The binder covers a surface of a PadR family transcriptional regulator, from an unclassified Spirochaetota bacterium, where helices meet neighboring strands. All structures and binding outcomes here are computed, not measured.

Target: MADVMIHEFLLGFIKIYILQYAEKEPVYGKEIHDQLQEYGYKISFGTLYNTFHGFEEKGYLIHEDRNINGKIRKYYTLTDRGKEAFNKAKEKAKELFDALYE

Starting antibody Fv: VH: QVQLPESGPRLVKPSETLSLTCSVSGESIISSISYWTWIRQHPGKGLEWIGNINFLGWTLYSPSLKTRLTISIDTSKNQFYLRLNSATAADTAVYYCARFHHGGYDGGGGEHGFDVWGQGTTVTVSS VL: DIVMTQSPLSLPVTPGEPASISCRSSQSLLDDYDMNLLDWYLQKPGQSPQLLIYLASNRASGVPDRFSGSGSGTYFTLKISRVEAEDVGVYYCMQSTYYPKTFGQGTKVEIK

Predicted complex (target, then binder):
């Protein structure tokens, strides 16, 4: 019961984490997957792709196809529109976090 | 309806530059999930990917053509372009522009692949 | 370059009968997200190619349900449950996992 609720809650944080990482430098899916796994977070590659794709549809991310040793790898960067959305999301997350600890 | 008409000279002399234009209509070329692509088909043969560009000008070129190839984009004209230097008879082909659409893996946001193609234009490289 | 090998290269069919085309890649087509980036295209006589199947098994918009795709890794199949006269043309598989993107050599389907 608690494990299912924690998992669904963490999916929201994974979205914010992706945007924060992409703000610093271009990112790709395996990099994010492996980083989250080190923190103990399990996310399927399908869910991860759908998250990147959802951000692209909204214009928050854009990807560049790069040749990495013969394999095409998608590198995602944050757009200006994505930066604005990320800053608003951080503000809202802080408000909710503060409310939890009152 | 998205359409991708190709245009340019149909006859090119050897050693000259093969230049084509793809005019995108029915949608903006400014799309975060689309790669604007050139593909060619030699007489009686299969399809060969040439290269692609996104609206920020980020390109990826076929290794076999890379030294002679430039793909460029003009978002204000909603067009992207093919320039292939030092043409030879081996470059005689039907040239297509195509949209590589990066749809969701779950089907959200449309198809994933070359979902729109131009009608093709035949370019002959001959004296 | 990744070699995409289609079989058969020529497929004479009788309308109403099933048809099957295979596509084999020299390496696994699973991408970073464990998705098979394998498409099927049909080029009807005198026309541009059109997308039939994407991501190995998804039908493109407007494609009849008599077309189906299956497979994973290095081996993929396109099936037509009952061939119709409008299905004639050249069928291509294409991989987009590796640089450069590559097509199979084509399978010509024609009415015998």
């Amino acid at each position: 019961m608690a494990d299912v609720m924690i998992h669904e809650f963490l999916l929201g944080f994974i979205k914010i984490y992706i945007l924060q990482y992409a703000e610093k430098e271009p990112v790709y899916g395996k990099e994010i997957h492996d980083q989250l796994q080190e923190y103990g977070y399990k996310i399927s590659f399908g869910t991860l792709y759908n998250t990147f794709h959802g951000f692209e549809e909204k214009g928050y991310l854009i990807h560049e196809d790069r040749n990495i040793n013969g394999k095409i790898r998608k590198y995602y960067t944050l757009t200006d529109r994505g930066k604005e959305a990320f800053n608003k999301a951080k503000e809202k997350a802080k408000e909710l976090f503060d409310a939890l600890y009152e | 309806q998205v359409q991708l008409p190709e245009s340019g000279p149909r006859l090119v002399k050897p050693s000259e530059t093969l230049s084509l234009t793809c005019s995108v209509s029915g949608e903006s070329i400014i799309s975060s999930i689309s790669y604007w692509t050139w593909i060619r088909q030699h007489p009686g043969k299969g399809l060969e990917w040439i290269g692609n560009i996104n609206f920020l000008g980020w390109t990826l070129y076929s290794p076999s053509l890379k030294t002679r190839l430039t793909i460029s984009i003009d978002t204000s004209k909603n067009q992207f372009y093919l320039r292939l230097n030092s043409a030879t008879a081996a470059d005689t082909a039907v040239y297509y522009c195509a949209r590589f659409h990066h749809g969701g893996y779950d089907g959200g946001g449309g198809e994933h692949g070359f979902d729109v193609w131009g009608q093709g234009t035949t370019v002959t490289v001959s004296s | 370059d990744i070699v995409m090998t289609q079989s058969p290269l020529s497929l004479p069919v009788t309308p109403g009968e099933p048809a099957s085309i295979s596509c084999r890649s020299s390496q696994s087509l699973l991408d970073d997200y464990d998705m098979n980036l394998l498409d099927w295209y049909l080029q009807k006589p005198g026309q541009s190619p059109q997308l039939l199947i994407y991501l190995a098994s998804n039908r493109a918009s407007g494609v009849p349900d008599r077309f189906s795709g299956s497979g994973s890794g290095t081996y993929f199949t396109l099936k037509i449950s009952r061939v119709e006269a409008e299905d004639v043309g050249v069928y291509y598989c294409m991989q987009s996992t590796y640089y450069p993107k590559t097509f199979g050599q084509g399978t010509k389907v024609e009415i015998k």

Numbering runs sequentially along each chain. Binder residues are marked heavy or light, and unmarked residues are the target's. Each candidate is built on the current lead, initially the starting Fv, and compared with it.

Problem: Heavy Ser32 hydrogen-bonds to the Glu56 backbone, heavy Gly109 grazes His53 and Glu57, and light Lys101 grazes Asp65 and Ile72. What do heavy S32N, heavy G109Y and light K101L do?

Solution: They are predicted to be harmless, and the lead stays. Heavy Asn32 bonds to the Leu61 backbone instead, heavy Tyr109 rests on His53 and Glu57, and light Leu101 only brushes Ile72. Gains and losses may cancel.

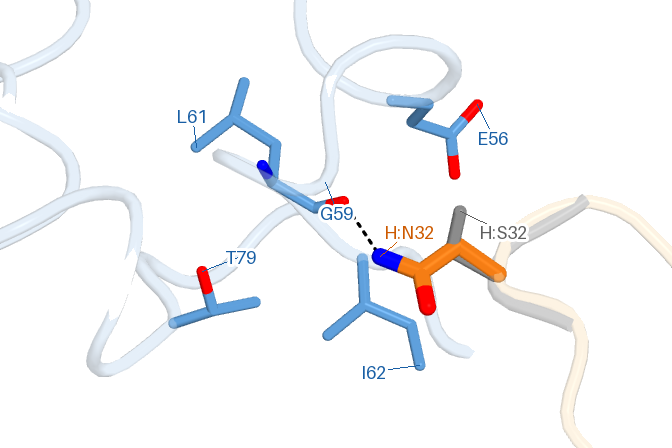
Heavy S32N near target Glu56, Leu61 and Ile62, with the old side chain gray, the new one orange and target residues blue. These views use one predicted model apiece and draw its polar contacts as dashes; a bond that most other predictions lack is treated as absent in the text.

Problem: Heavy Ser32 also touches Ile62, heavy Tyr105 lies against Tyr49, and light Tyr99 contacts Asn67 and bonds backbone to backbone with Gly70. How do heavy S32A, heavy Y105R and light Y99F fare?

Solution: They rank about level and are not kept. Heavy Ala32 loses the hydrogen bond, while heavy Arg105 adds Gly46 and light Phe99 adds Ile72. Neither lost hydroxyl at heavy 32 or light 99 seems essential.

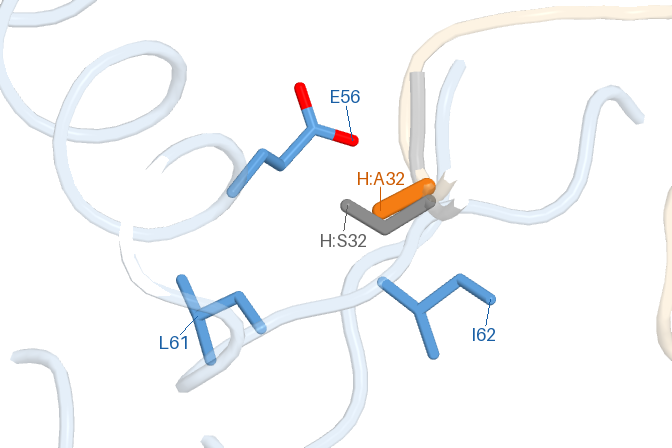
Heavy S32A beside target Glu56 and Ile62.

Problem: Heavy Tyr35 hydrogen-bonds to the His63 and Asp65 backbones, heavy Gly104 bonds through its backbone to His53, and heavy Asp106 skims Asn50. What follows from heavy Y35F, G104N and D106N?

Solution: The candidate ranks far worse, with no reliable pose. Phenylalanine lacks the hydroxyl that can bond to a strand's backbone, and asparagine may restrict a turn that glycine allows. Either could be responsible.

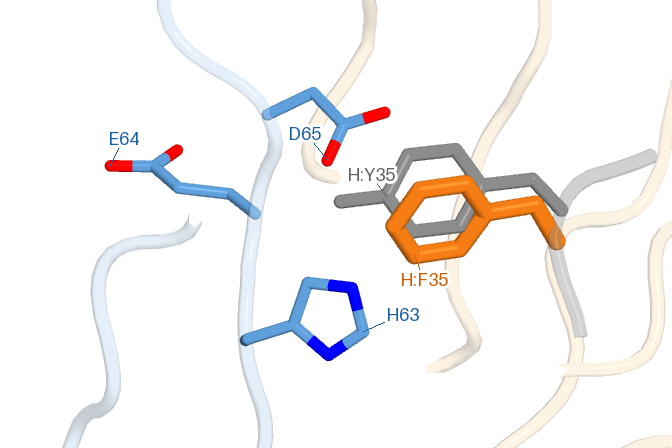
Heavy Y35F with target His63, Glu64 and Asp65.

Problem: Heavy Asn54 scarcely reaches Ile62 and His63, and light Tyr99 sits against Asn67. What happens with heavy N54R and light Y99R?

Solution: The pair is predicted to be very harmful. Heavy Arg54 bonds to the His63 backbone and light Arg99 touches Ile72, but the pose shifts and heavy Tyr35 loses both hydrogen bonds. A long arginine may push the binder off its footing.

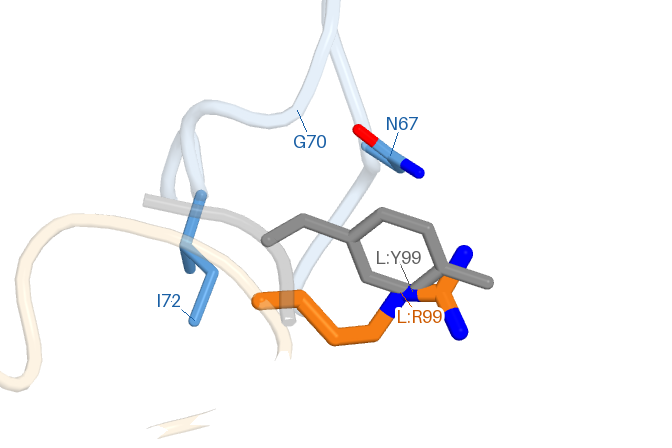
Light Y99R with target Asn67, Gly70 and Ile72.

Problem: Heavy Tyr105 touches Tyr49, light Tyr33 covers Gly29, Phe45, Tyr49 and Phe52, and light Tyr98 meets Gly70 and Lys71. How do heavy Y105L, light Y33G and light Y98F compare?

Solution: They come out far behind in the prediction, which finds no convincing placement. Glycine at light 33 probably leaves an aromatic patch uncovered, though the other mutations may contribute.

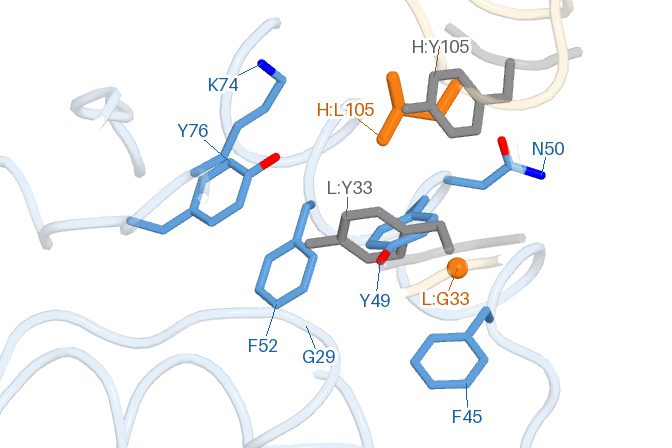
Light Y33G and heavy Y105L around target Phe45, Tyr49 and Phe52.

Problem: Heavy Asn54 lies near Ile62, heavy Tyr105 rests on Tyr49, and light Asp32 forms salt bridges with Lys71 and Arg73. What about heavy N54Y, heavy Y105N and light D32N?

Solution: This set is computed to be strongly unfavorable, and its pose is uncertain. Losing a negative charge beside basic residues could matter, as could extra bulk at heavy 54.

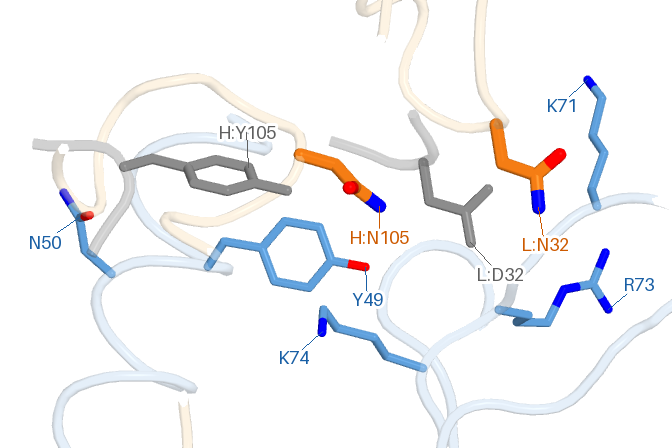
Light D32N and heavy Y105N with target Tyr49, Lys71 and Arg73.

Problem: Heavy Tyr105 contacts Tyr49, heavy Gly109 skims His53 and Glu57, and light Tyr99 contacts Asn67. Where do heavy Y105G, heavy G109S and light Y99A rank?

Solution: They rank worse. Heavy Ser109 gains a hydrogen bond to Glu57, but heavy Gly105 hardly reaches Tyr49, and light Ala99 trades Asn67 for Ile72. Removing two rings probably costs more than the bond repays.

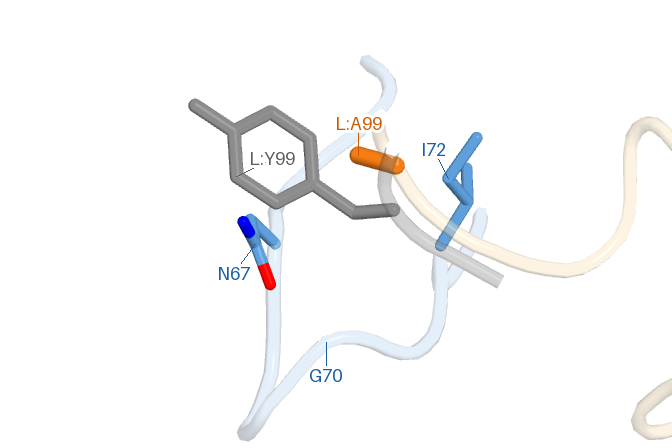
Light Y99A near target Asn67, Gly70 and Ile72.

Problem: Light Asp31 grazes Lys71, while light Tyr98 and Tyr99 line the stretch from Asn67 to Lys71. What is the effect of light D31R, Y98F and Y99R?

Solution: They are predicted to be very harmful, leaving no trustworthy pose. Two new positive charges near Lys71 suggest repulsion.

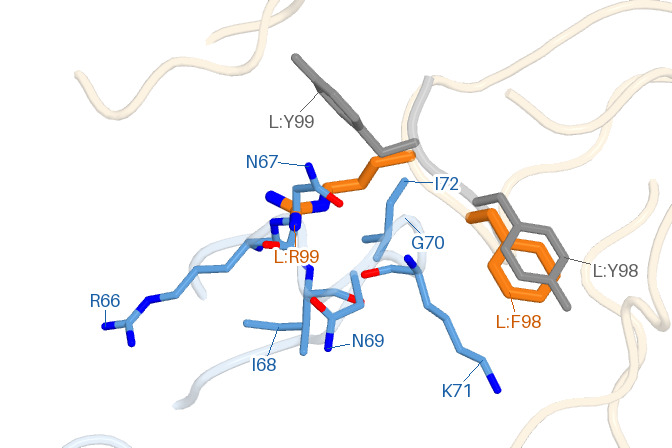
Light Y99R and Y98F, overlaid on the earlier pose, with target Asn67, Gly70 and Lys71.

Problem: Heavy Ser32 and Ile33 both contact Glu56, and heavy Tyr105 contacts Tyr49. How do heavy S32A, I33L and Y105R fare?

Solution: They come out ahead in the prediction and form the current lead. Heavy Ala32 touches Ile62, heavy Leu33 spans His53 and Glu56, and heavy Arg105 covers Gly46 and Tyr49. S32A and Y105R were neutral alongside light Y99F, so leucine's broader helix contact may be the difference, though it is not tested alone.

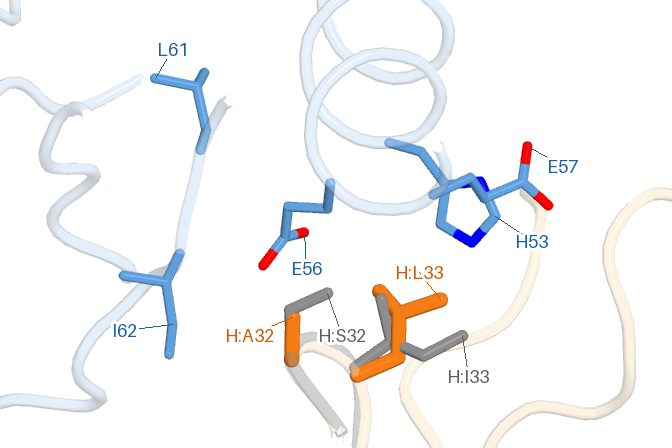
Heavy S32A and I33L with target His53, Glu56 and Ile62.

Problem: Heavy Trp58 lies across Ile62, His63 and Glu64. Heavy His102 touches His63 and Lys74, and its backbone bonds to His53. What do heavy W58H and H102Y do?

Solution: The pair is predicted to be helpful and is carried forward. Heavy His58 retains only Glu64, while heavy Tyr102 keeps the old contacts and hydrogen-bonds to Asp65. Heavy Asn54 also gains a bond to the His63 backbone. Better polar pairing along this strand may explain the gain.

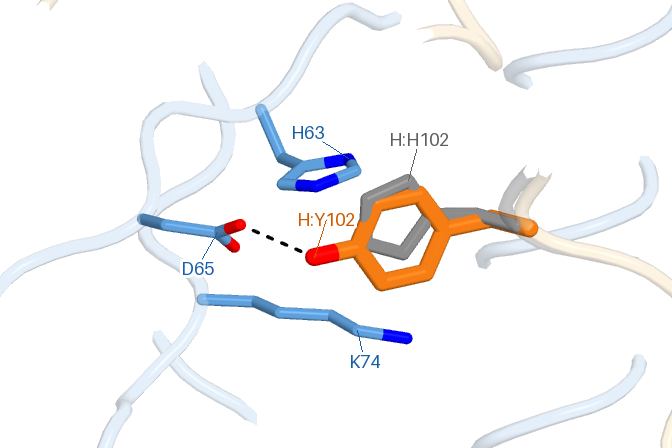
Heavy H102Y among target His63, Asp65 and Lys74.

Problem: Light Thr97 touches Lys71 and light Tyr99 touches Asn67, with backbone bonds to Ile72 and Gly70 respectively. What comes of light T97D and Y99N?

Solution: The candidate ranks far worse and cannot be placed with confidence. Changing both may unsettle the backbone pairing, but no contacts are available to show why.

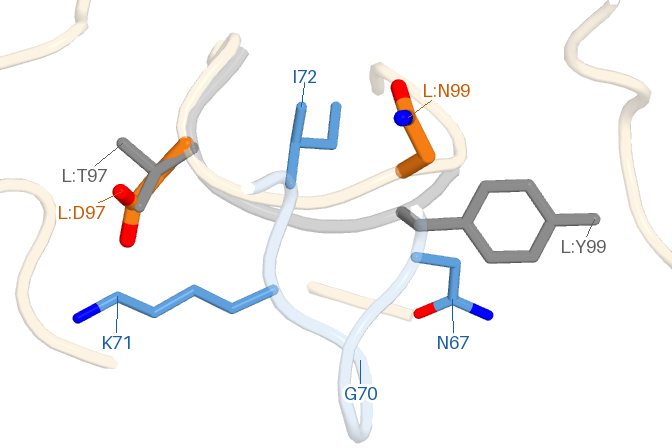
Light Y99N and T97D, overlaid on the earlier pose, with target Asn67, Gly70, Lys71 and Ile72.

Problem: Light Tyr33 now covers Gly29, Leu48, Tyr49 and Phe52, and light Lys101 touches Ile72. How do light Y33L and K101R compare?

Solution: They are computed to be neutral, so the lead stands. Light Leu33 covers Gly29, Phe45 and Tyr49, and light Arg101 forms a salt bridge with Asp65. Light Asp32 loses its bridge to Arg73 and contacts Lys30, so the exchanges may balance.

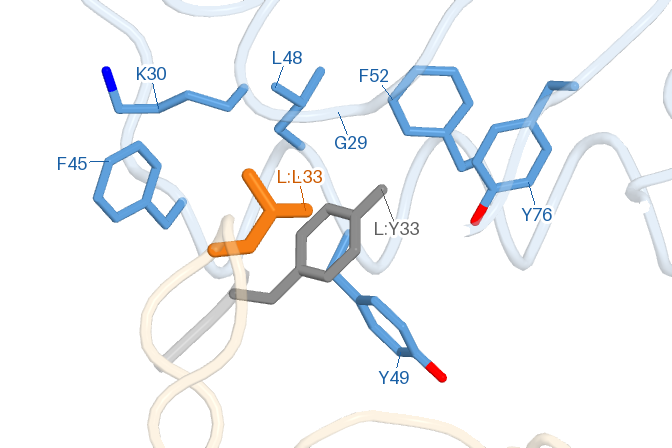
Light Y33L against target Gly29, Phe45 and Tyr49.

Problem: Light Tyr33 sits by Tyr49, light Tyr99 by Asn67 and light Lys101 by Ile72. What happens with light Y33L, Y99N and K101R together?

Solution: This candidate ranks better and becomes the current lead. Light Leu33 and Arg101 make the contacts just described, and heavy Tyr35 lets go of His63 but holds Asp65. Only Y99N separates this from the previous candidate, so it earns credit in this setting. Light Asn99 keeps Asn67 and Gly70 and adds Ile72. Its smaller size may admit heavy Leu60, which now reaches Asn67 and Ile72.

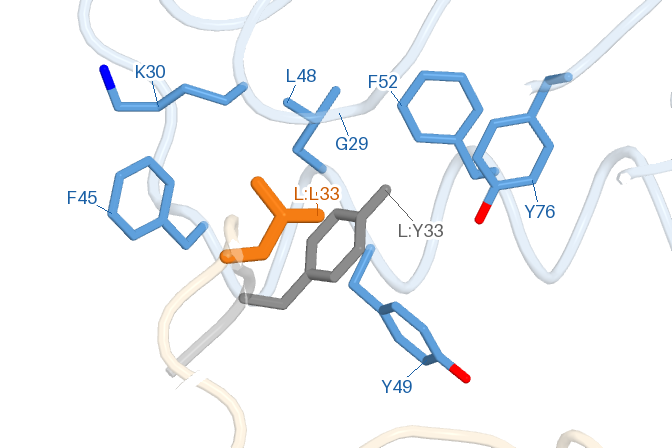
Light Y33L with target Phe45, Tyr49 and Phe52.

Problem: Light Met35 touches Tyr49, light Tyr98 touches Gly70 and Lys71, and light Asn99 touches Asn67 and Ile72. What do light M35Y, Y98Q and N99W bring?

Solution: They are computed to be highly unfavorable, with no dependable pose. The larger rings may crowd the interface, and glutamine may replace the tyrosine's packing poorly.

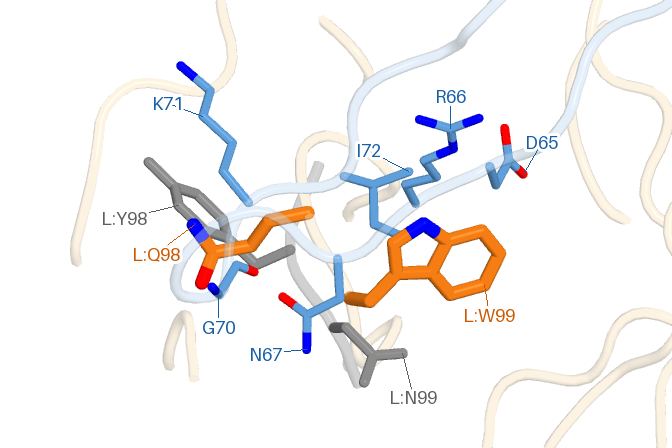
Light N99W and Y98Q, overlaid on the earlier pose, with target Asn67, Lys71 and Ile72.

Problem: Heavy Ser34 and Gly107 make no lasting target contact, and light Thr97 rests on Lys71. How do heavy S34I, heavy G107S and light T97D fare?

Solution: They are predicted to be harmless but are not adopted. Both heavy positions stay clear of the target, while light Asp97 bridges to Lys71 and keeps the Ile72 bond. Aspartate is tolerated here even beside light Asn99, and the contacts do not explain that pair's earlier poor showing.

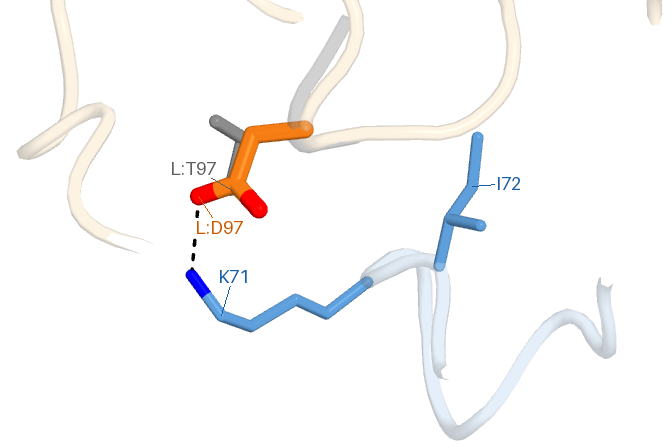
Light T97D beside target Lys71 and Ile72.

The best design carries heavy S32A, I33L, W58H, H102Y and Y105R with light Y33L, Y99N and K101R. It ranks far better than the start, and its predicted interface is confident.

Final Fv: VH: QVQLPESGPRLVKPSETLSLTCSVSGESIISALSYWTWIRQHPGKGLEWIGNINFLGHTLYSPSLKTRLTISIDTSKNQFYLRLNSATAADTAVYYCARFHYGGRDGGGGEHGFDVWGQGTTVTVSS VL: DIVMTQSPLSLPVTPGEPASISCRSSQSLLDDLDMNLLDWYLQKPGQSPQLLIYLASNRASGVPDRFSGSGSGTYFTLKISRVEAEDVGVYYCMQSTYNPRTFGQGTKVEIK

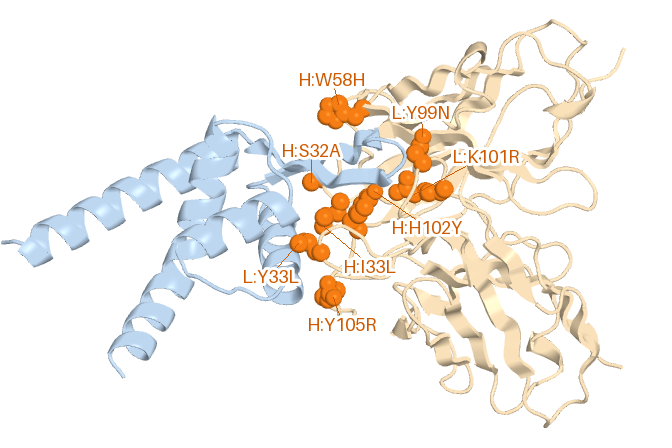
The final complex, with the target pale blue, the binder pale orange and changed side chains as orange spheres.

On the helices, the predictions favor leucine at heavy 33 against His53 and Glu56, and substantial side chains around Tyr49: leucine or tyrosine at light 33, arginine or tyrosine at heavy 105. Heavy Gly103 and Gly104 supply backbone bonds to Tyr49 and His53.

On the strands, they favor hydrogen-bond donors around Asp65, namely heavy Tyr35, heavy Tyr102 and light Arg101. Light 97 and 99 pair with the Ile72 and Gly70 backbones, with light Tyr98 between them and a compact asparagine preferred at light 99 in the final setting.

The predictions disfavor candidates with bulk at heavy 54, arginine or tryptophan at light 99, glycine beside Tyr49 at light 33 or heavy 105, or replacements for heavy Tyr35, light Asp32 or light Tyr98. Each of these warnings comes from mutations made in combination.